The target is a carrier domain-containing protein from Actinomycetes, possibly a single domain of it: MSDTATIDPVLREQVVETICDLLPRVLKREVAGASESTTLMDDLGMSSTTGLELVLELEDRLEREISVEDLGRDNFETVGTLADYVAGNLLPEDE

The starting binder is a nanobody, numbered sequentially along its chain: EVQLVESGGGVVQPGGSLRLSCVASRITFSGELMAWYRQTPGNQRDWLATIAYAGITKYADSVKGRFTVSRDNAKNTVYLQMNSLRPEDTALYYCRDIMLDYWGQGTLVTVSS

This is the structural model for those sequences.
């Protein structure tokens, strides 16, 4: 058991890629050139309802539950900030 | 600014039910992500459930099957239906507008025999 709040960089990159893959499906339109610096609400016009849909699609794609207990506006700022949140808030698989 | 007012708390026996309401004060409230939390003295707030504007929901495992979150967007209101209540559900219950990070004052639920 670890008290470390360190985000696994391999997992984080996987999450970034998964978010970018899911964006066209969730937004129901083509999304060109998405990267971790893409602003979700400003550049893509993503609503917070669509943001929760993206989290649920991430759970399905990653086959892991994601805690939304600490989810807030700052986490939806960019692809990168959402990926940081997701990678740091996966619920334990074995329990 | 949006103000959130919880109501519906009270005293109930174990096994009972309560329905909490959270009313947003603005006429054009668009609270796209709303959530319920609870808190006992000396402890951190526990997340219970989140509901999006279109009705997509997610629940904490501890309340799944017993609590149901719903919303009436025409009334700017979010509800928490609590069934099969237990003494450990005794807490101050808060609603939160996630995107504004705004919290209500809370409504007290007491479950005692």

The site spans the target's helical residues M41, S48, T49, L52, E53, L56, E59, R73 and F76, and its loop residues E65, I66 and V68 through G72. The nanobody meets it with its CDR loops and part of its framework. Nothing here is measured in a lab: every structure and outcome is a computed prediction. Each variant is compared with the baseline, the best design so far. Edits are always in the binder, and target residues are marked as such.

Q: How does K58H, in CDR2, compare with the starting design?

A: It is predicted to diminish binding sharply. K58 forms a salt bridge with target E59, hydrogen-bonds to the backbone of target I66 and lies against target V68. Histidine, shorter and mostly neutral, probably cannot do the same, and the variant has no reliable pose.

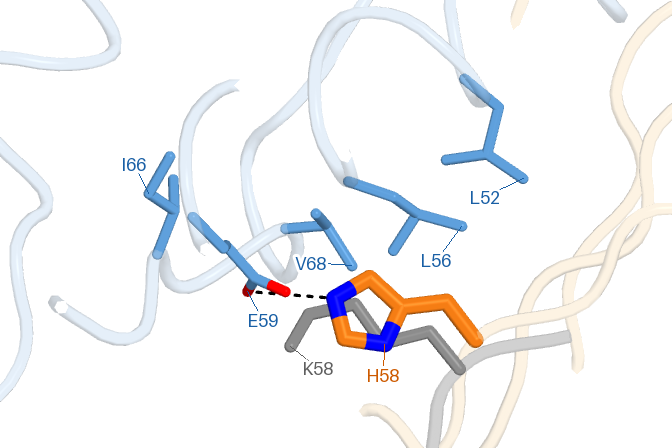
K58H near target E59, I66 and V68, with the old side chain gray, the new one orange and target residues blue. In every panel, a dashed line is a polar contact in that particular model; some don't hold up in repeat predictions, and the text doesn't count them.

Q: What does I98T do in CDR3?

A: It gives a predicted gain and becomes the baseline. I98 rests on target G72, whereas T98 hydrogen-bonds to the backbone of target L71, a bond that binder R96 gives up. Binder L33 now reaches target L71, and binder A54 engages target T49. A small polar side chain seems to suit this loop's exposed backbone.

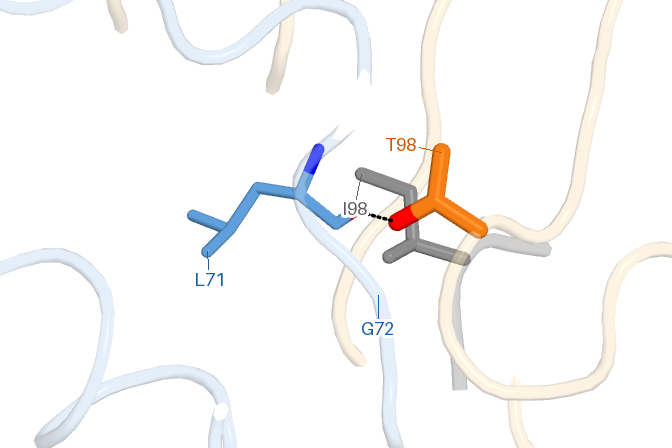
I98T beside target L71 and G72.

Q: What about Y53W/I56L, both in CDR2?

A: The pair scores below the baseline. W53 keeps the backbone hydrogen bond to target T49. L56 stays on target L52 and E53 but trades target T49 for target L56. Farther away, binder L33 and T98 lose target L71. The binder may sit differently, though neither edit can be blamed alone.

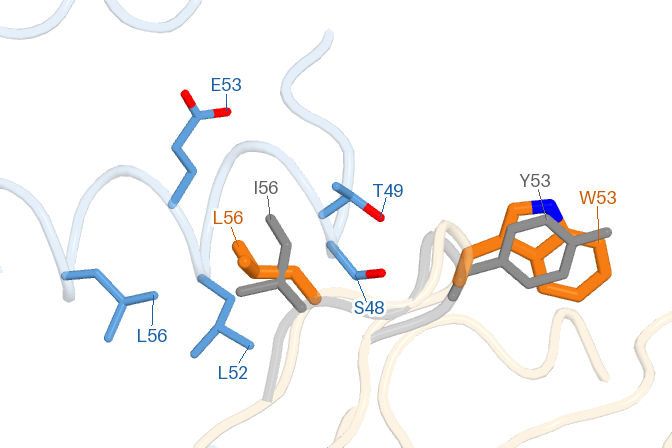
Y53W/I56L with target T49, L52, E53 and L56.

Q: How does L33V/T57I, spanning CDR1 and CDR2, fare?

A: The result is a large predicted loss. L33 packs against target L52 and L71, while the shorter V33 meets only target S48. Position 57 goes from grazing target L56 to having no lasting contact. Lost reach at 33 is a plausible cause, but the edits are not separated.

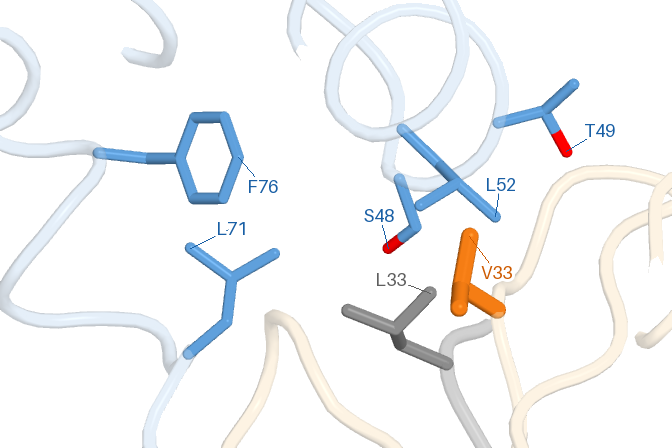
L33V, from the pair, with target S48, L52 and L71.

Q: What happens with L33S in CDR1?

A: It is predicted to bind far more weakly, and no dependable pose emerges. Small, polar serine presumably cannot replace leucine against the nonpolar target L52 and L71.

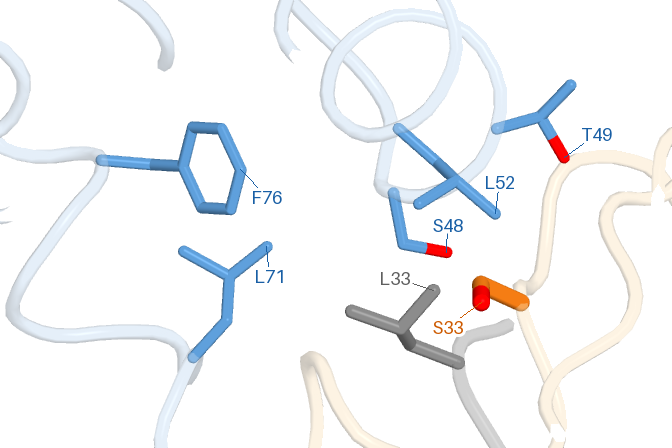
L33S near target S48, L52 and L71.

Q: What is the effect of Y53N in CDR2?

A: It underperforms in silico by a wide margin. Y53 hydrogen-bonds to target T49 through its backbone, while N53 only brushes target S48 and T49. Since tryptophan keeps that bond, a large ring may help hold the loop in position.

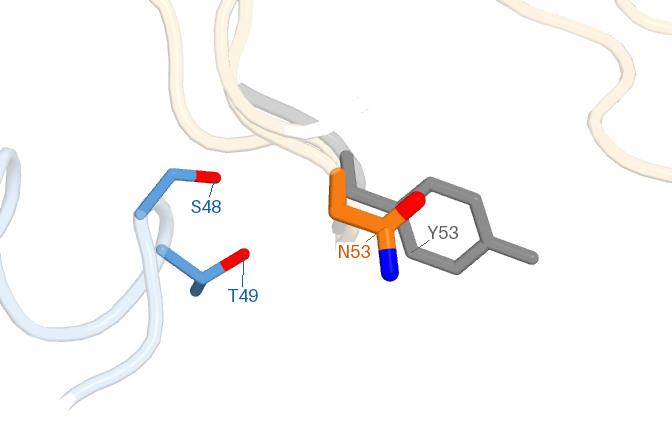
Y53N beside target S48 and T49.

Q: How does the neighboring CDR2 edit A52L do?

A: It scores far below the baseline. Alanine's methyl group fits against target T49 and L52, and with leucine the complex cannot be placed with confidence. There is probably too little room for the larger side chain.

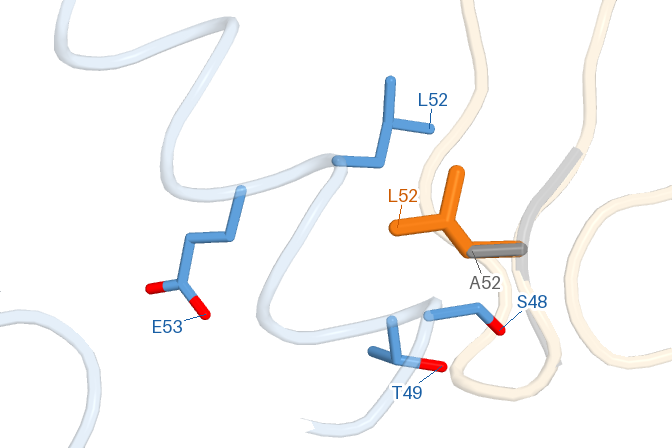
A52L, laid onto the earlier design's pose, with target T49 and L52.

Q: And A52V/A54R, in the same loop?

A: The pair is predicted to diminish binding greatly, leaving no trustworthy pose. Both alanines lie against target T49, and A54 also bonds to it through its backbone. Crowding would fit both this result and A52L, but either edit could be responsible.

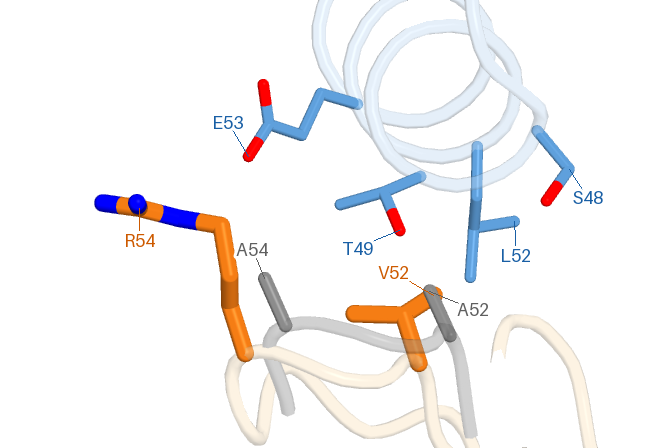
A52V/A54R near target T49 and L52.

Q: What follows from A54P in CDR2?

A: A large predicted loss follows. A54 packs and hydrogen-bonds at target T49, while P54 holds no stable contact with the target. Proline lacks a backbone NH and restricts loop shape, either of which could explain this.

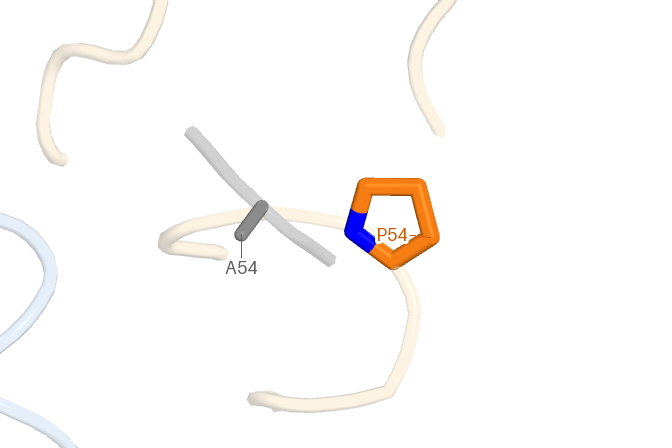
A54P, with the old binder laid onto the new pose.

Q: How does R96H/M99Q, in CDR3, compare?

A: It is predicted to bind much more weakly. R96 hydrogen-bonds to the backbone of target E69, which H96 does not. M99 packs against target S48, G72, R73 and F76, whereas the more polar Q99 only skims target S48 and R73. Both positions lose contacts, so their shares are unknown.

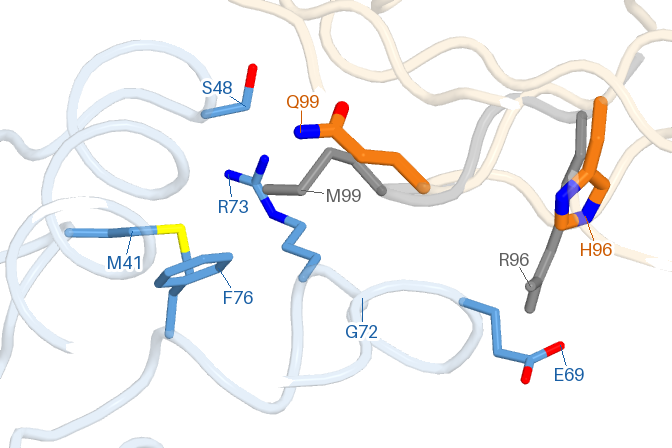
R96H/M99Q with target S48, E69, G72, R73 and F76.

Q: What does I56S do in CDR2?

A: It scores far below the baseline. I56 covers target T49, L52 and E53, but serine makes only glancing contact with that helix, and binder Y53 and A54 lose their bonds to target T49. New polar contacts, from binder K58 to target I66 and binder K64 to target E65, apparently cannot replace the nonpolar packing.

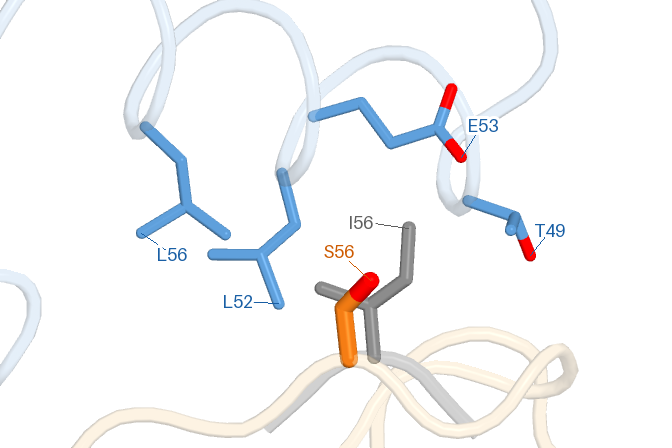
I56S with target T49, L52, E53 and L56.

Q: How does E32T, in CDR1, fare?

A: Predicted binding is about unchanged, and the baseline stays. T32 drops glutamate's side-chain hydrogen bond to target S48 but keeps the backbone one, suggesting that the side-chain bond is dispensable. Binder Y53 and A54 also lose their bonds to target T49, perhaps offset by new contacts from binder K58 to target L56 and I66.

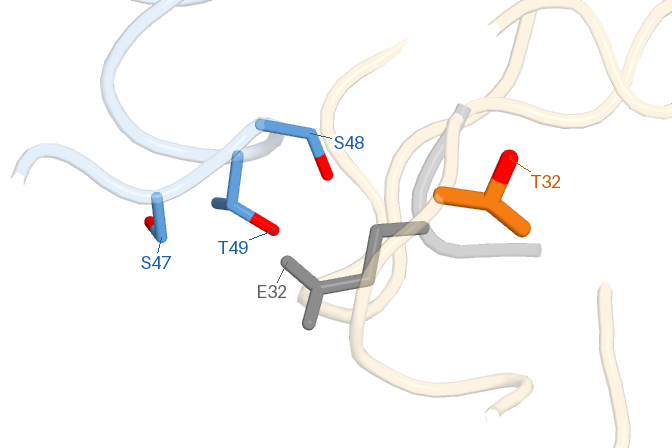
E32T beside target S47, S48 and T49.

Q: What comes of T50S in CDR2?

A: It brings a large predicted loss. T50 only grazes target L52 and V68, and S50 still grazes the latter, so direct contacts explain little. Binder L33, R96 and T98 lose their hold on the target's E69 to L71 stretch, hinting that threonine supports the shape of the binding face.

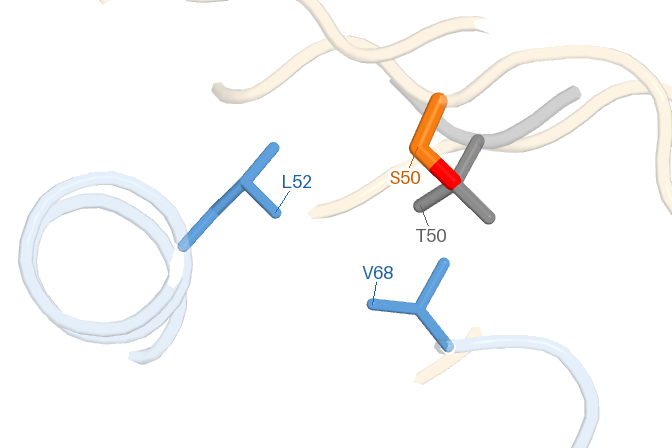
T50S with target L52 and V68.

Q: And T50E at the same position?

A: It underperforms heavily in silico. E50 lightly touches target L52 and V68 just as threonine does, yet binder L33 and T98 again lose target L71. A charge may be unwelcome here, but the serine result suggests that threonine's branched shape also matters.

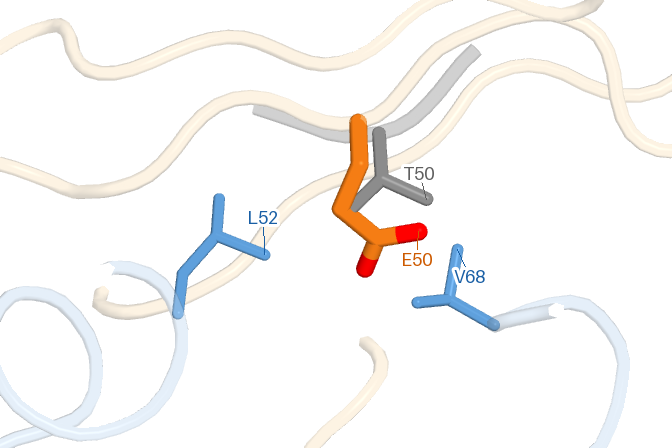
T50E with target L52 and V68.

Q: What is the outcome of I56E in CDR2?

A: It is predicted to diminish binding severely. Glutamate gives up isoleucine's packing on target T49 and L52 and puts a negative charge beside target E53. Repulsion probably adds to the kind of packing loss seen with serine.

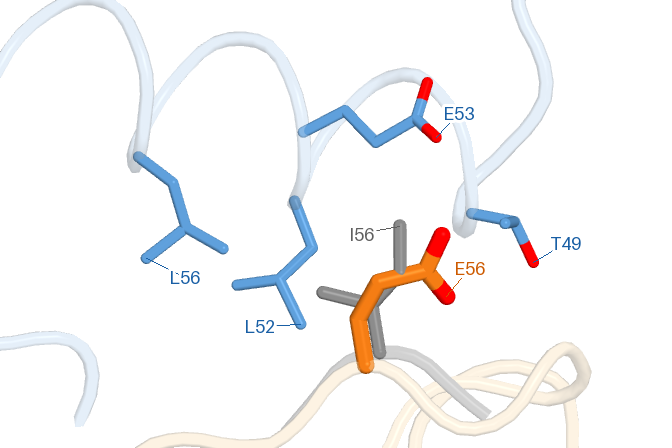
I56E near target T49, L52 and E53.

Q: How does F29Y/M99Y, in CDR1 and CDR3, compare?

A: It is predicted to bind more tightly, and both edits join I98T in the baseline. Y99 keeps methionine's packing on target S48, G72, R73 and F76 and adds a backbone-to-backbone hydrogen bond with target R73. Binder R96 gains a salt bridge to target D70, and binder E32 now packs against target S48. Position 29 has no persistent target contact before or after, so M99Y is the likelier contributor, though it is not tested alone.

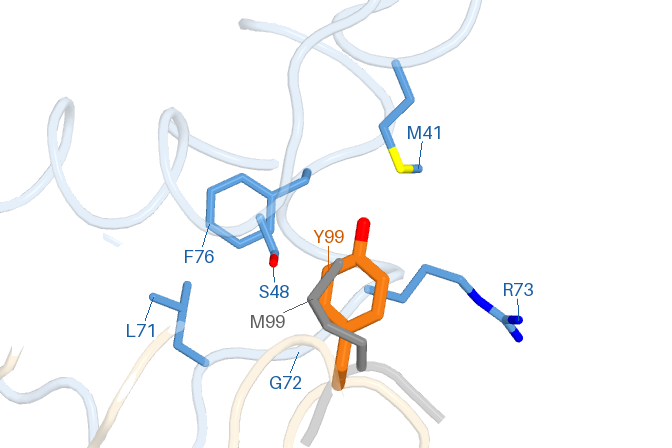
M99Y, from the pair, with target S48, G72, R73 and F76.

Q: What does R96L do in CDR3?

A: It scores far below the new baseline. Leucine loses arginine's hydrogen bond to the backbone of target E69 and its salt bridge with target D70. Binder T98 and Y99 lose their hydrogen bonds too. As R96H also hints, this acidic loop seems to call for a long, positive side chain.

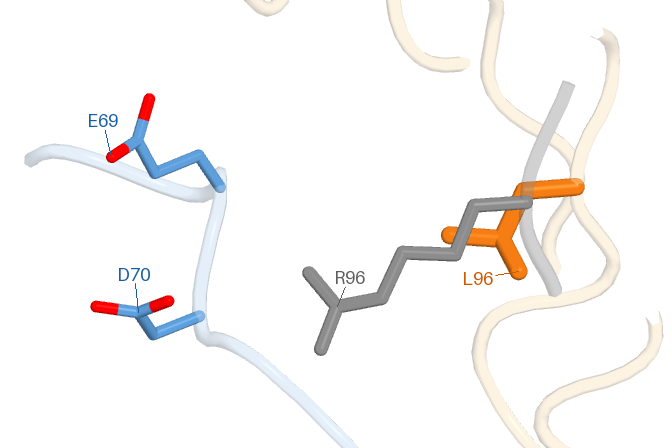
R96L near target E69 and D70.

Q: How does L33I, in CDR1, fare?

A: It scores about level with the baseline and is not kept. I33 stays on target S48 and exchanges target L52 and L71 for target F76, while binder T50 settles against target V68. Alongside the valine and serine variants, this suggests that nonpolar bulk matters more here than the exact partners.

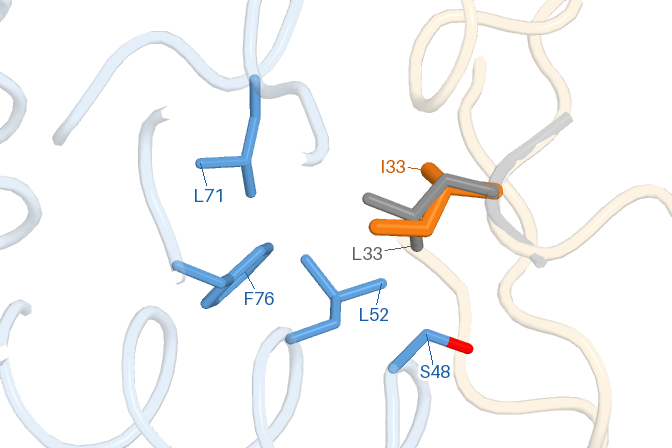
L33I with target S48, L52, L71 and F76.

The best design carries F29Y/I98T/M99Y, has a confidently modelled interface and is a large predicted gain over the start: EVQLVESGGGVVQPGGSLRLSCVASRITYSGELMAWYRQTPGNQRDWLATIAYAGITKYADSVKGRFTVSRDNAKNTVYLQMNSLRPEDTALYYCRDTYLDYWGQGTLVTVSS

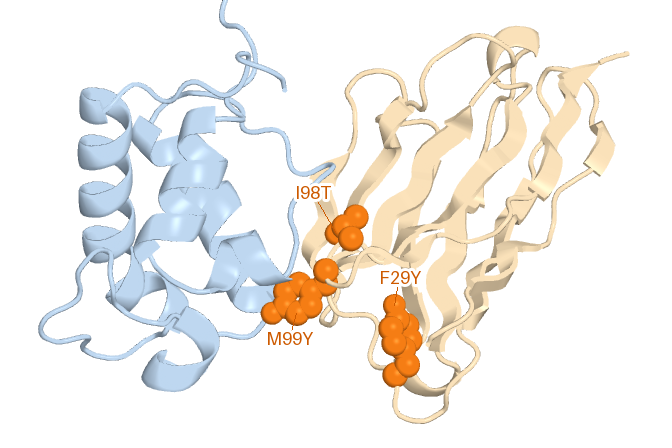
The final complex, with the target pale blue, the binder pale orange and side chains that differ from the start as orange spheres.

Against the target helix bearing S48, T49 and L52, the predictions favor close nonpolar packing: leucine or isoleucine at binder position 33, isoleucine at 56, and small alanines at 52 and 54. They also favor keeping tyrosine at 53, and threonine at 50 despite its faint contacts. Position 32 accepts glutamate or threonine.

Along the target's acidic stretch, they favor long, positive side chains, with binder K58 facing target E59 and E65, and binder R96 facing target E69 and D70. Binder T98 supplies a hydrogen bond to the backbone of target L71, and binder Y99, introduced together with Y29, lies on the patch around target R73 and F76. Framework residues Y37 and W47 of the binder contact the target's V68 and E69 segment but go untested.

The predictions argue against bulk at binder position 52, proline at 54, serine at 33, 50 or 56, asparagine at 53, glutamate at 50 or 56, and removing the positive charge at 58 or 96.